The binder covers a surface where a helix of the target, a bacterial DUF2188 domain-containing protein, lies beside several strands and their adjoining loops. The binder is an antibody Fv with a heavy and a light variable domain.

Target sequence: MTIKNQHVTPHPSGGWQIKGAGNSRATLKTATQLEAVNRATQIAQNQKSELIIHRKNGQIREKNSYGNDKFPPRG

Starting design: VH: QVQLKESGPGLVAPSQSLSITCTVSGFSLTDYSVHWVRQPPGKGLEWLGVITDLGYDMYNSALMSRLSINRDNSKSQVFLKLNSLQTDDTAIYYCARTKNLNNLYFDYWGQGTLVTVSA VL: DIQMTQSPASLSASVGETVTITCRASENIFRKLAWYQHKQGKSPQLLVYNADNLAEGVPSRFSGSGSGTQFSLKINSLQPEDFGSYYCQHGLFLPLTFGGGTKLEIK

This is the structural model for those sequences.
């Protein structure tokens, strides 16, 4: 199991994308941030990683951790 | 102080459309998400859908073909529309808020409005 | 979708007793579990969020516990105002779903 934090970011061609940290290609593209966050939560849960949600301008909006050390996320 | 208040039609005929307005005060619709939840008589709570602080919407899949949620931020109002009403759409309808996608629990609820769908 | 199974559906108890209501999620929801009290003719009220955090103004006789798929709400030393219905709700991702409810009645 590879632990890669998942990022929800604006997609260059419009809409939103889910990317593992360091990946050049999106795992998934969606029309809305809400759709991307919903799907990315499942990915981070399964990989026991962190979900980082970005604003349209690229700034971090919020984080939710699904790491191995406890029962994340902690709000 | 935070308040949400539903205003709806009360009695509606089958096949017509339901429109309910949630008026909020004490917070901005650009800072919180507003959800709709209903309770049919003698039954439990059913989540209907949400409009987020960014204006994105999502719906209960069983209802999504008949349901839309919109808002007017300048009037502090969120609107529920449910088309093609059936008698089993009879319920108390609530609006309620959540802070963000990491905190999906309802800290404030409206008082609820009863909608009866009857011929 | 995540299904929430709540038990018991109905519970009778006397003032002063301690009761426990349970909620099971169909998959791991971590601690993303909330509890609500719902009295007839009133709106639901948040009691507990994130499994074990008491909401503002909720009496300390209420407590939540659990993680993963198994959760409990405990009410110590029942008071007359505690009678009503209780619902659990998962908040991991959309759609949000509620347990079927527990009606707590005075014996």
């Amino acid at each position: 199991m590879t632990i890669k934090n998942q990022h929800v970011t604006p997609h260059p061609s419009g809409g939103w994308q889910i990317k593992g940290a360091g990946n050049s290609r999106a795992t998934l593209k969606t029309a809305t941030q809400l759709e991307a966050v919903n799907r990315a939560t499942q990915i981070a849960q399964n990989q026991k990683s962190e979900l980082i949600i970005h604003r349209k301008n690229g700034q971090i909006r919020e984080k939710n951790s699904y790491g191995n050390d406890k029962f994340p996320p902690r709000g | 102080q935070v308040q949400l208040k539903e205003s709806g039609p009360g009695l509606v005929a089958p096949s017509q459309s339901l429109s309910i307005t949630c008026t909020v005060s004490g917070f901005s619709l650009t800072d919180y998400s507003v959800h709709w939840v209903r309770q049919p008589p003698g039954k439990g709570l059913e989540w209907l859908g949400v409009i987020t602080d960014l204006g994105y919407d999502m719906y209960n899949s069983a209802l999504m073909s008949r349901l839309s949620i919109n808002r007017d931020n300048s009037k502090s109002q969120v609107f529920l529309k449910l088309n093609s009403l059936q008698t089993d759409d009879t319920a108390i309808y609530y609006c309620a808020r959540t802070k963000n996608l990491n905190n999906l629990y309802f800290d404030y609820w409206g008082q609820g409005t009863l909608v009866t769908v009857s011929a | 979708d995540i299904q929430m199974t709540q038990s018991p559906a109905s519970l009778s108890a006397s003032v002063g007793e301690t009761v426990t209501i349970t909620c099971r999620a169909s998959e791991n929801i971590f601690r993303k579990l909330a509890w609500y009290q719902h009295k007839q003719g009133k709106s639901p009220q948040l009691l507990v969020y994130n499994a074990d955090n008491l909401a503002e103004g909720v009496p300390s006789r209420f407590s939540g516990s659990g993680s993963g798929t198994q959760f409990s709400l405990k009410i110590n030393s029942l008071q007359p105002e505690d009678f009503g219905s209780y619902y659990c709700q998962h908040g991991l991702f959309l759609p949000l779903t509620f347990g079927g409810g527990t009606k707590l009645e005075i014996k």

All structures here are predicted, and every binding outcome is computed from them rather than measured. Binder residues carry the prefix H: (heavy) or L: (light), and target residues have none. Numbering is sequential along each chain and follows no antibody scheme. Each mutant is compared with the current lead, which at first is the starting design.

## Mutant 1: L:F30V

A small branched valine replaces L:Phe30 in CDR-L1. The starting design has no reliable placement on the target, so the ring's partners are unknown. In summary, L:F30V is a predicted setback. The mutant's placement is also uncertain, leaving no contacts to explain the loss.

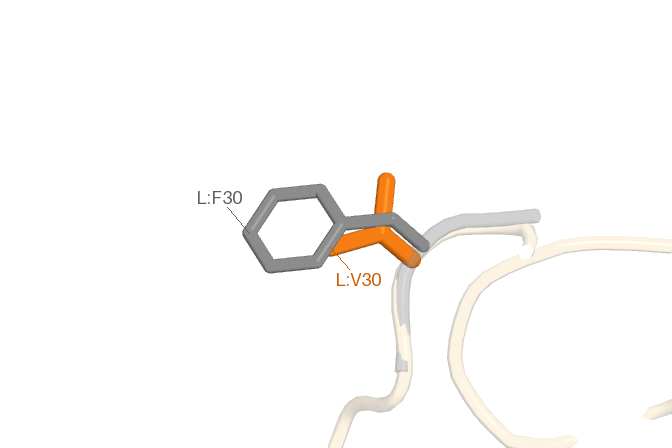
L:F30V with the old binder laid onto the new pose, old side chain gray and new orange; target residues, blue in close-ups, are too distant to appear here. Dashes in these pictures mark polar contacts in a single prediction; the text counts only contacts that most of the models share.

## Mutant 2: L:K32Y

L:Lys32 in CDR-L1, whose contacts are unresolved, becomes tyrosine. Predicted affinity for L:K32Y is lower than for the current lead. A flexible cation gives way to a neutral ring, but without a dependable pose the effects of charge and shape cannot be separated.

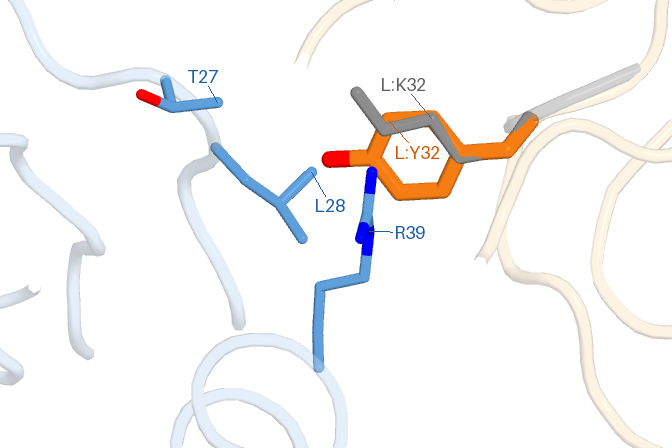
L:K32Y with target Thr27, Leu28 and Arg39, the old binder laid onto the new pose.

## Mutant 3: H:N100S + L:F30N

H:Asn100 in CDR-H3 shortens to serine, and L:Phe30 becomes a polar asparagine. Neither old residue has assignable partners. The computed change in binding is a decrease. The complex remains ill defined, and this pair alone cannot show which mutation is responsible.

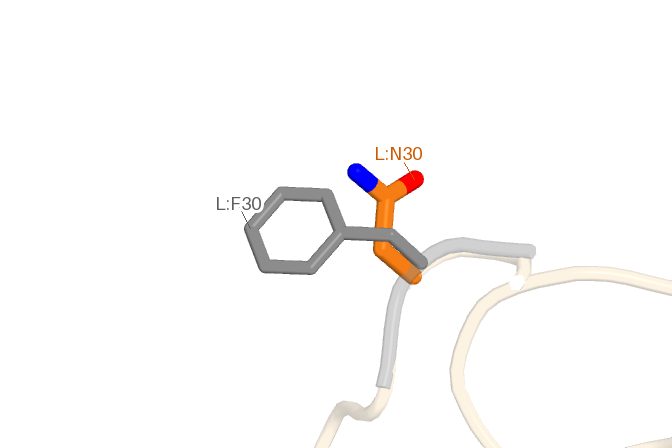
L:F30N with the old binder laid onto the new pose and no target residue near enough to draw.

## Mutant 4: H:D53Y

Tyrosine replaces H:Asp53, a CDR-H2 residue with no established contact in the current lead. With H:D53Y, modelled binding goes down. Losing the negative charge or adding bulk could each matter, but the pose is too uncertain to tell.

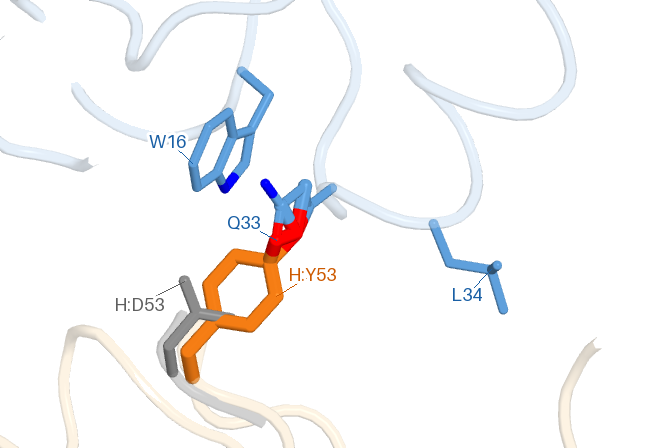
H:D53Y with target Trp16, Gln33 and Leu34, the old binder laid onto the new pose.

## Mutant 5: L:F30H

L:Phe30, its partners still unknown, becomes histidine, a smaller and more polar ring. The prediction for L:F30H amounts to a setback. No trustworthy contacts emerge, though the result suggests that a ring alone is insufficient here.

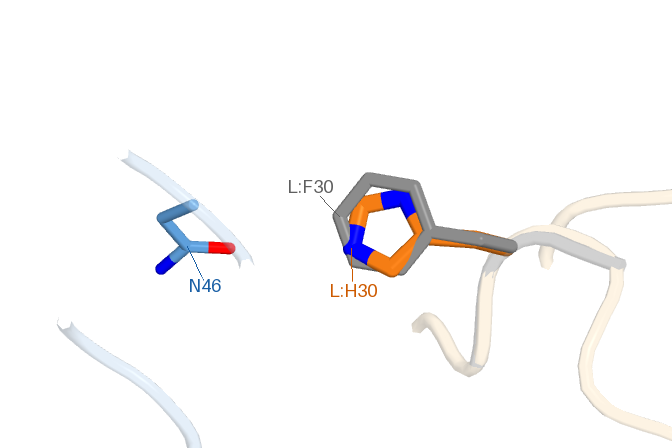
L:F30H with target Asn46, the old binder laid onto the new pose.

## Mutant 6: L:L92Q

Glutamine puts an amide in place of the hydrocarbon side chain of L:Leu92, a CDR-L3 residue with undetermined contacts. Against the current lead, L:L92Q has lower computed affinity. The position may prefer a nonpolar residue, but there is no firm pose to support that inference.

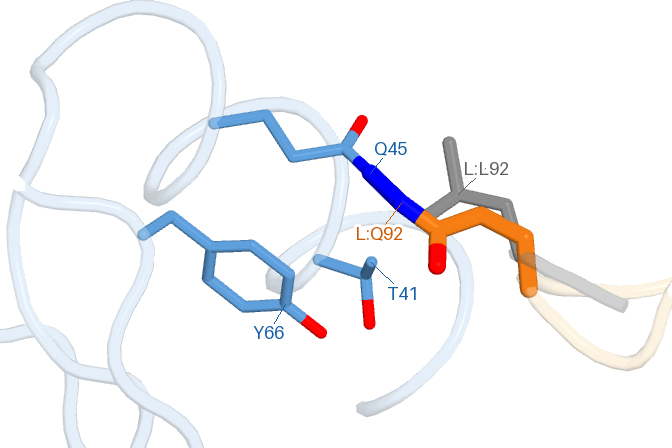
L:L92Q with target Thr41, Gln45 and Tyr66.

## Mutant 7: H:L54I + H:D57S

In CDR-H2, H:Leu54 becomes its beta-branched isomer and H:Asp57 becomes a neutral serine. What either old residue touches is unclear. Predicted binding registers a decrease. The mutant also lacks a reliable placement, and the loss cannot be assigned to either mutation.

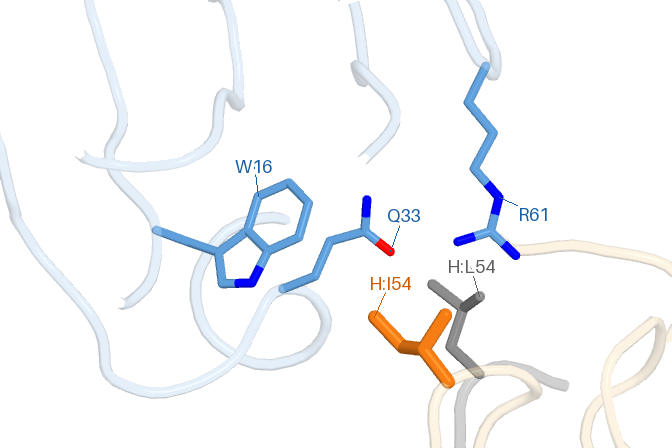
H:L54I with target Trp16, Gln33 and Arg61.

## Mutant 8: L:F30N

Asparagine again replaces L:Phe30, whose contacts remain undefined, this time with H:Asn100 intact. Binding is expected to go down with L:F30N. The pose offers no explanation, but this mutation is unfavorable on its own, so mutant 3 says little about H:N100S.

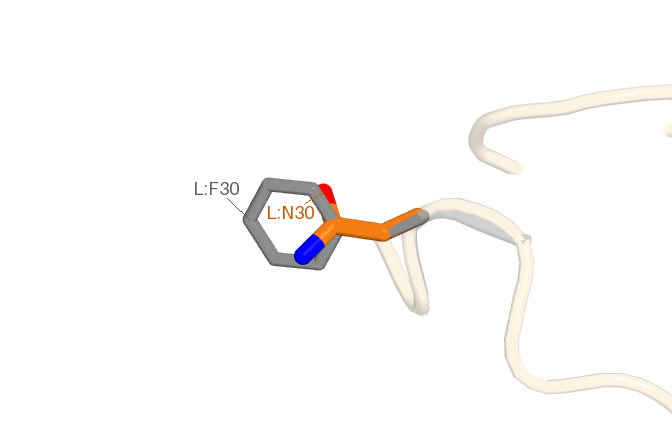
L:F30N alone, with the old binder laid onto the new pose and no target residue within drawing range.

## Mutant 9: H:L54D + H:N102I

H:Leu54 becomes an acidic aspartate, while H:Asn102 in CDR-H3 becomes a nonpolar isoleucine. Neither has known partners beforehand. Overall, the pair is a predicted neutral change, and the starting design remains the current lead. The placement is still doubtful, and the mutations could be individually minor or could offset each other.

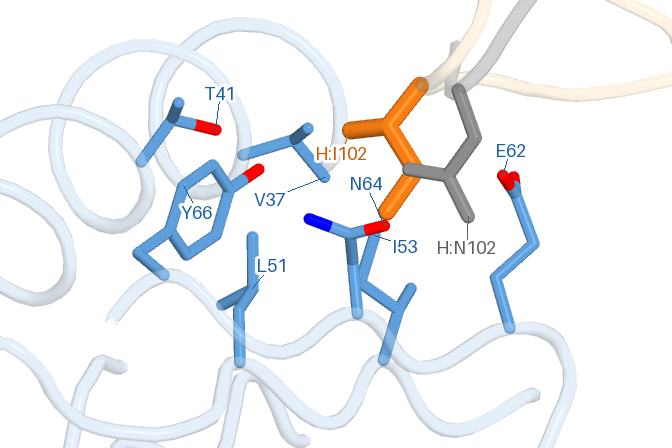
H:N102I with target Val37, Thr41, Leu51, Ile53, Glu62, Asn64 and Tyr66.

## Mutant 10: H:D57T + H:N102L

H:Asp57 becomes threonine and H:Asn102 becomes leucine, again with no dependable contacts for the old residues. Predicted affinity is far higher than for the current lead, and both mutations are carried forward.

The complex now has a well-defined pose. H:Leu102 packs against target Leu51, Ile53, Glu62, Lys63 and Asn64, and its backbone hydrogen-bonds to Glu62. H:Thr57 only grazes Leu34. Leucine plausibly suits the nonpolar strand surface of Leu51 and Ile53 better than an amide, which is costly to strip of water. The mutations arrive together, however, so neither can take sole credit.

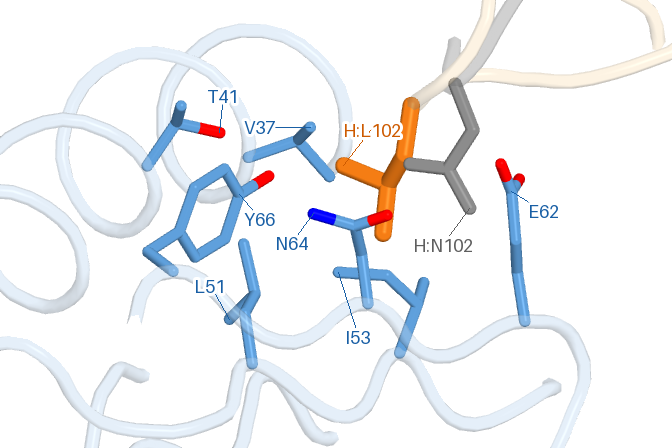
H:N102L with target Val37, Thr41, Leu51, Ile53, Glu62, Asn64 and Tyr66.

## Mutant 11: H:T57P

Proline replaces H:Thr57, which makes only glancing contact with Leu34 on the target helix. The computed change is a large decrease in binding. The pose becomes unreliable again. So slight a contact hardly explains this; more likely, proline's restricted backbone and missing amide hydrogen disturb the shape of CDR-H2.

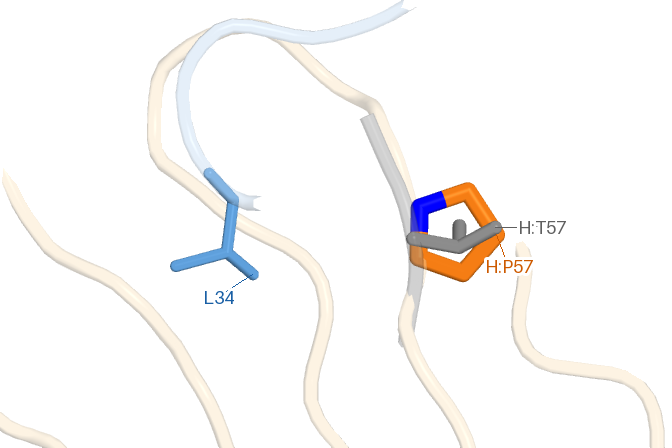
H:T57P with target Leu34.

## Mutant 12: L:F30L

In the current lead, L:Phe30 rests against target Gln45 and Tyr66. With leucine in its place, modelled binding stays about level, and the mutation is not kept.

L:Leu30 retains Tyr66 but loses Gln45. Elsewhere, H:Leu101 gains contact with Ile53 and H:Leu54 parts from Trp16. A sizeable nonpolar side chain may be enough at L:30, which would fit the losses with smaller valine and polar histidine and asparagine, although those come from the starting background.

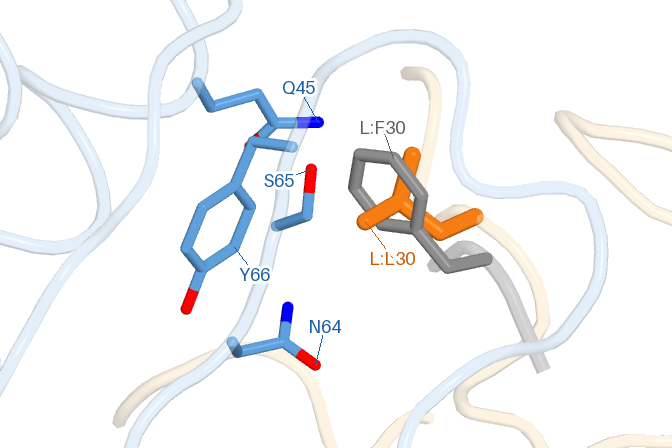
L:F30L with target Gln45, Asn64, Ser65 and Tyr66.

## Mutant 13: H:L102H

Histidine replaces H:Leu102, which lies against target Leu51, Ile53 and the stretch from Glu62 to Asn64. In short, H:L102H is a large predicted setback.

H:His102 keeps the backbone hydrogen bond to Glu62, adds another hydrogen bond to that residue, and still touches Asn64. It loses Leu51, Ile53 and Lys63, although H:Leu101 picks up Ile53. The added polar bond apparently cannot repay the loss of nonpolar packing on the strands.

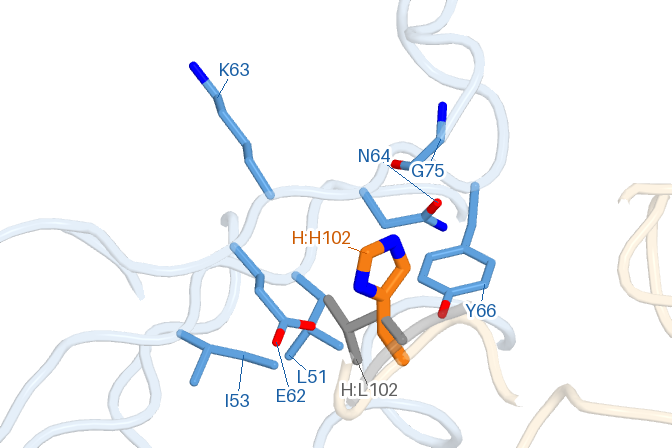
H:L102H with target Leu51, Ile53, Glu62, Lys63, Asn64, Tyr66 and Gly75.

## Mutant 14: L:F93L

L:Phe93 in CDR-L3, which sits against Thr41 on the target helix, becomes leucine. Computed affinity is higher, and this mutant becomes the current lead. L:Leu93 touches the same threonine, so the contacts do not explain the gain. A smaller, more adaptable side chain may simply fit beside the helix more easily.

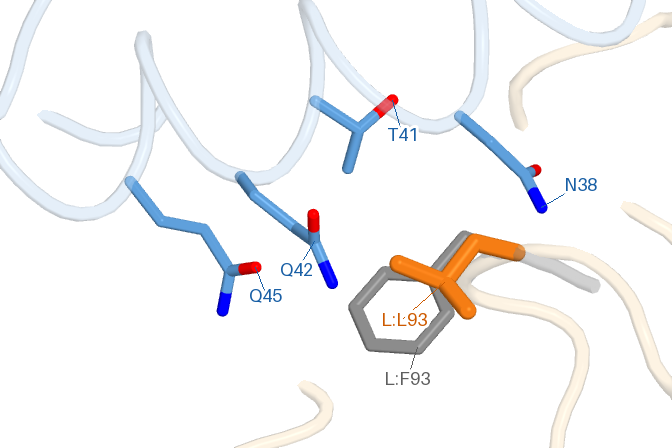
L:F93L with target Asn38, Thr41, Gln42 and Gln45.

## Mutant 15: L:R31K + L:L92F

L:Arg31 in CDR-L1, close to the like charge of target Arg74, becomes lysine. L:Leu92, which contacts Thr41, becomes phenylalanine. Predicted binding shows essentially no change, and the pair is not carried forward.

L:Lys31, still positive, brushes Pro72. L:Phe92 reaches Gln45 and Tyr66 as well as Thr41, and L:Leu93 adds Asn38. Broader contact brings no evident benefit here, though opposing effects of the two mutations cannot be excluded.

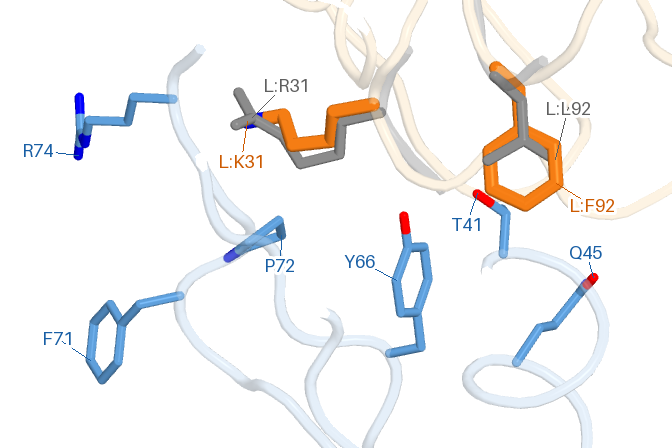
L:R31K + L:L92F with target Thr41, Gln45, Tyr66, Phe71, Pro72 and Arg74.

## Mutant 16: H:Y56D

Aspartate replaces H:Tyr56 in CDR-H2, which hydrogen-bonds to target Trp16 and lies against Trp16, Thr32, Gln33 and Leu34. With H:Y56D, predicted binding goes up, and the mutation joins the current lead.

H:Asp56 stays against Thr32 and Leu34 and hydrogen-bonds to the backbone of Gln33 and Leu34. These two residues begin the helix, where free backbone amides and the positive end of the helix dipole typically welcome a carboxylate. Such capping is a likely reason for the gain. Shifts elsewhere may contribute: H:Met58 now meets Asn38 and H:Leu101 meets Ile53, while H:Leu54 loses Trp16.

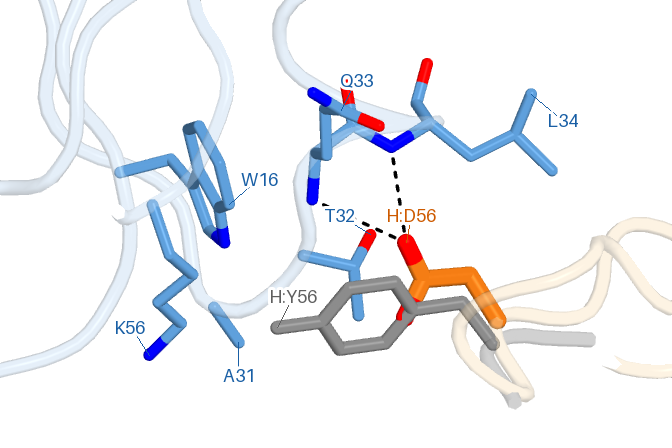
H:Y56D with target Trp16, Ala31, Thr32, Gln33, Leu34 and Lys56.

## Mutant 17: H:L54F

H:Leu54, which now rests on target Gln33, grows to phenylalanine. On balance, H:L54F is a modelled setback and is not kept. H:Phe54 retains Gln33 and adds Arg61, but H:Leu101 loses Ile53. The larger ring may gain its contact at the expense of CDR-H3 packing on the strands.

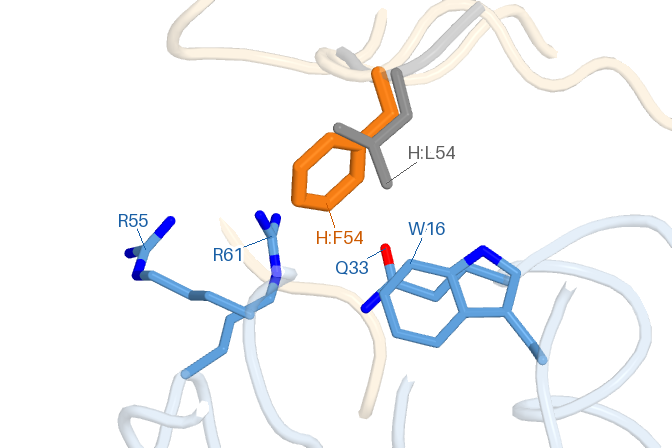
H:L54F with target Trp16, Gln33, Arg55 and Arg61.

## The final lead

The best design is mutant 16, carrying H:Y56D + H:D57T + H:N102L + L:F93L. Its predicted binding is far better than the starting design's, and its interface is modelled with confidence.

Final design: VH: QVQLKESGPGLVAPSQSLSITCTVSGFSLTDYSVHWVRQPPGKGLEWLGVITDLGDTMYNSALMSRLSINRDNSKSQVFLKLNSLQTDDTAIYYCARTKNLLNLYFDYWGQGTLVTVSA VL: DIQMTQSPASLSASVGETVTITCRASENIFRKLAWYQHKQGKSPQLLVYNADNLAEGVPSRFSGSGSGTQFSLKINSLQPEDFGSYYCQHGLLLPLTFGGGTKLEIK

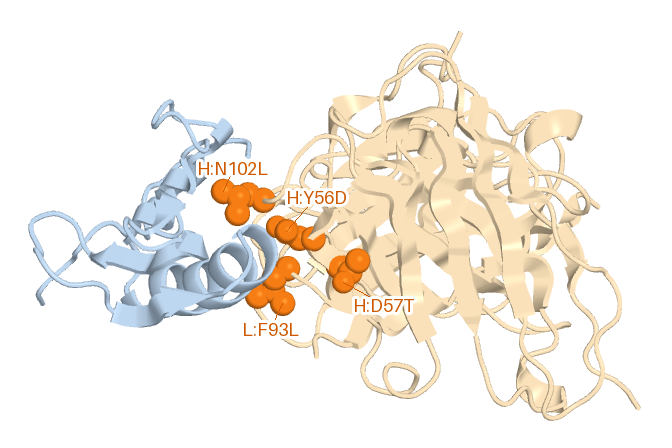
The whole final complex, target pale blue and binder pale orange, with side chains that differ from the start as orange spheres.

## What the target wants

On the strands, the predictions favor leucine at H:102, covering target Leu51 and Ile53. H:Leu101 sits alongside on Val37, Ile53 and Arg61, and both backbones hydrogen-bond to Glu62. Histidine at H:102 is strongly disfavored, while isoleucine, tried only in a neutral pair, remains unresolved.

At the start of the helix, they favor a small acidic hydrogen-bond acceptor, H:Asp56, with threonine beside it at H:57. Nearby, H:Asp53 forms a salt bridge with Arg61, H:Leu54 meets Gln33, and H:Thr52 and H:Met58 cover Leu34. They argue against proline at H:57, tyrosine at H:53 and phenylalanine at H:54.

Farther along the helix and around Tyr66, they favor nonpolar light-chain residues: leucine over phenylalanine at L:93, leucine over glutamine at L:92, and phenylalanine or leucine at L:30, where the smaller or polar replacements fare worse. L:Lys32, which hydrogen-bonds to Asn64, is preferred to tyrosine. Across the site, the predictions favor well-fitted aliphatic packing and precisely placed polar groups, and give no support to adding aromatic bulk merely to touch more of the target.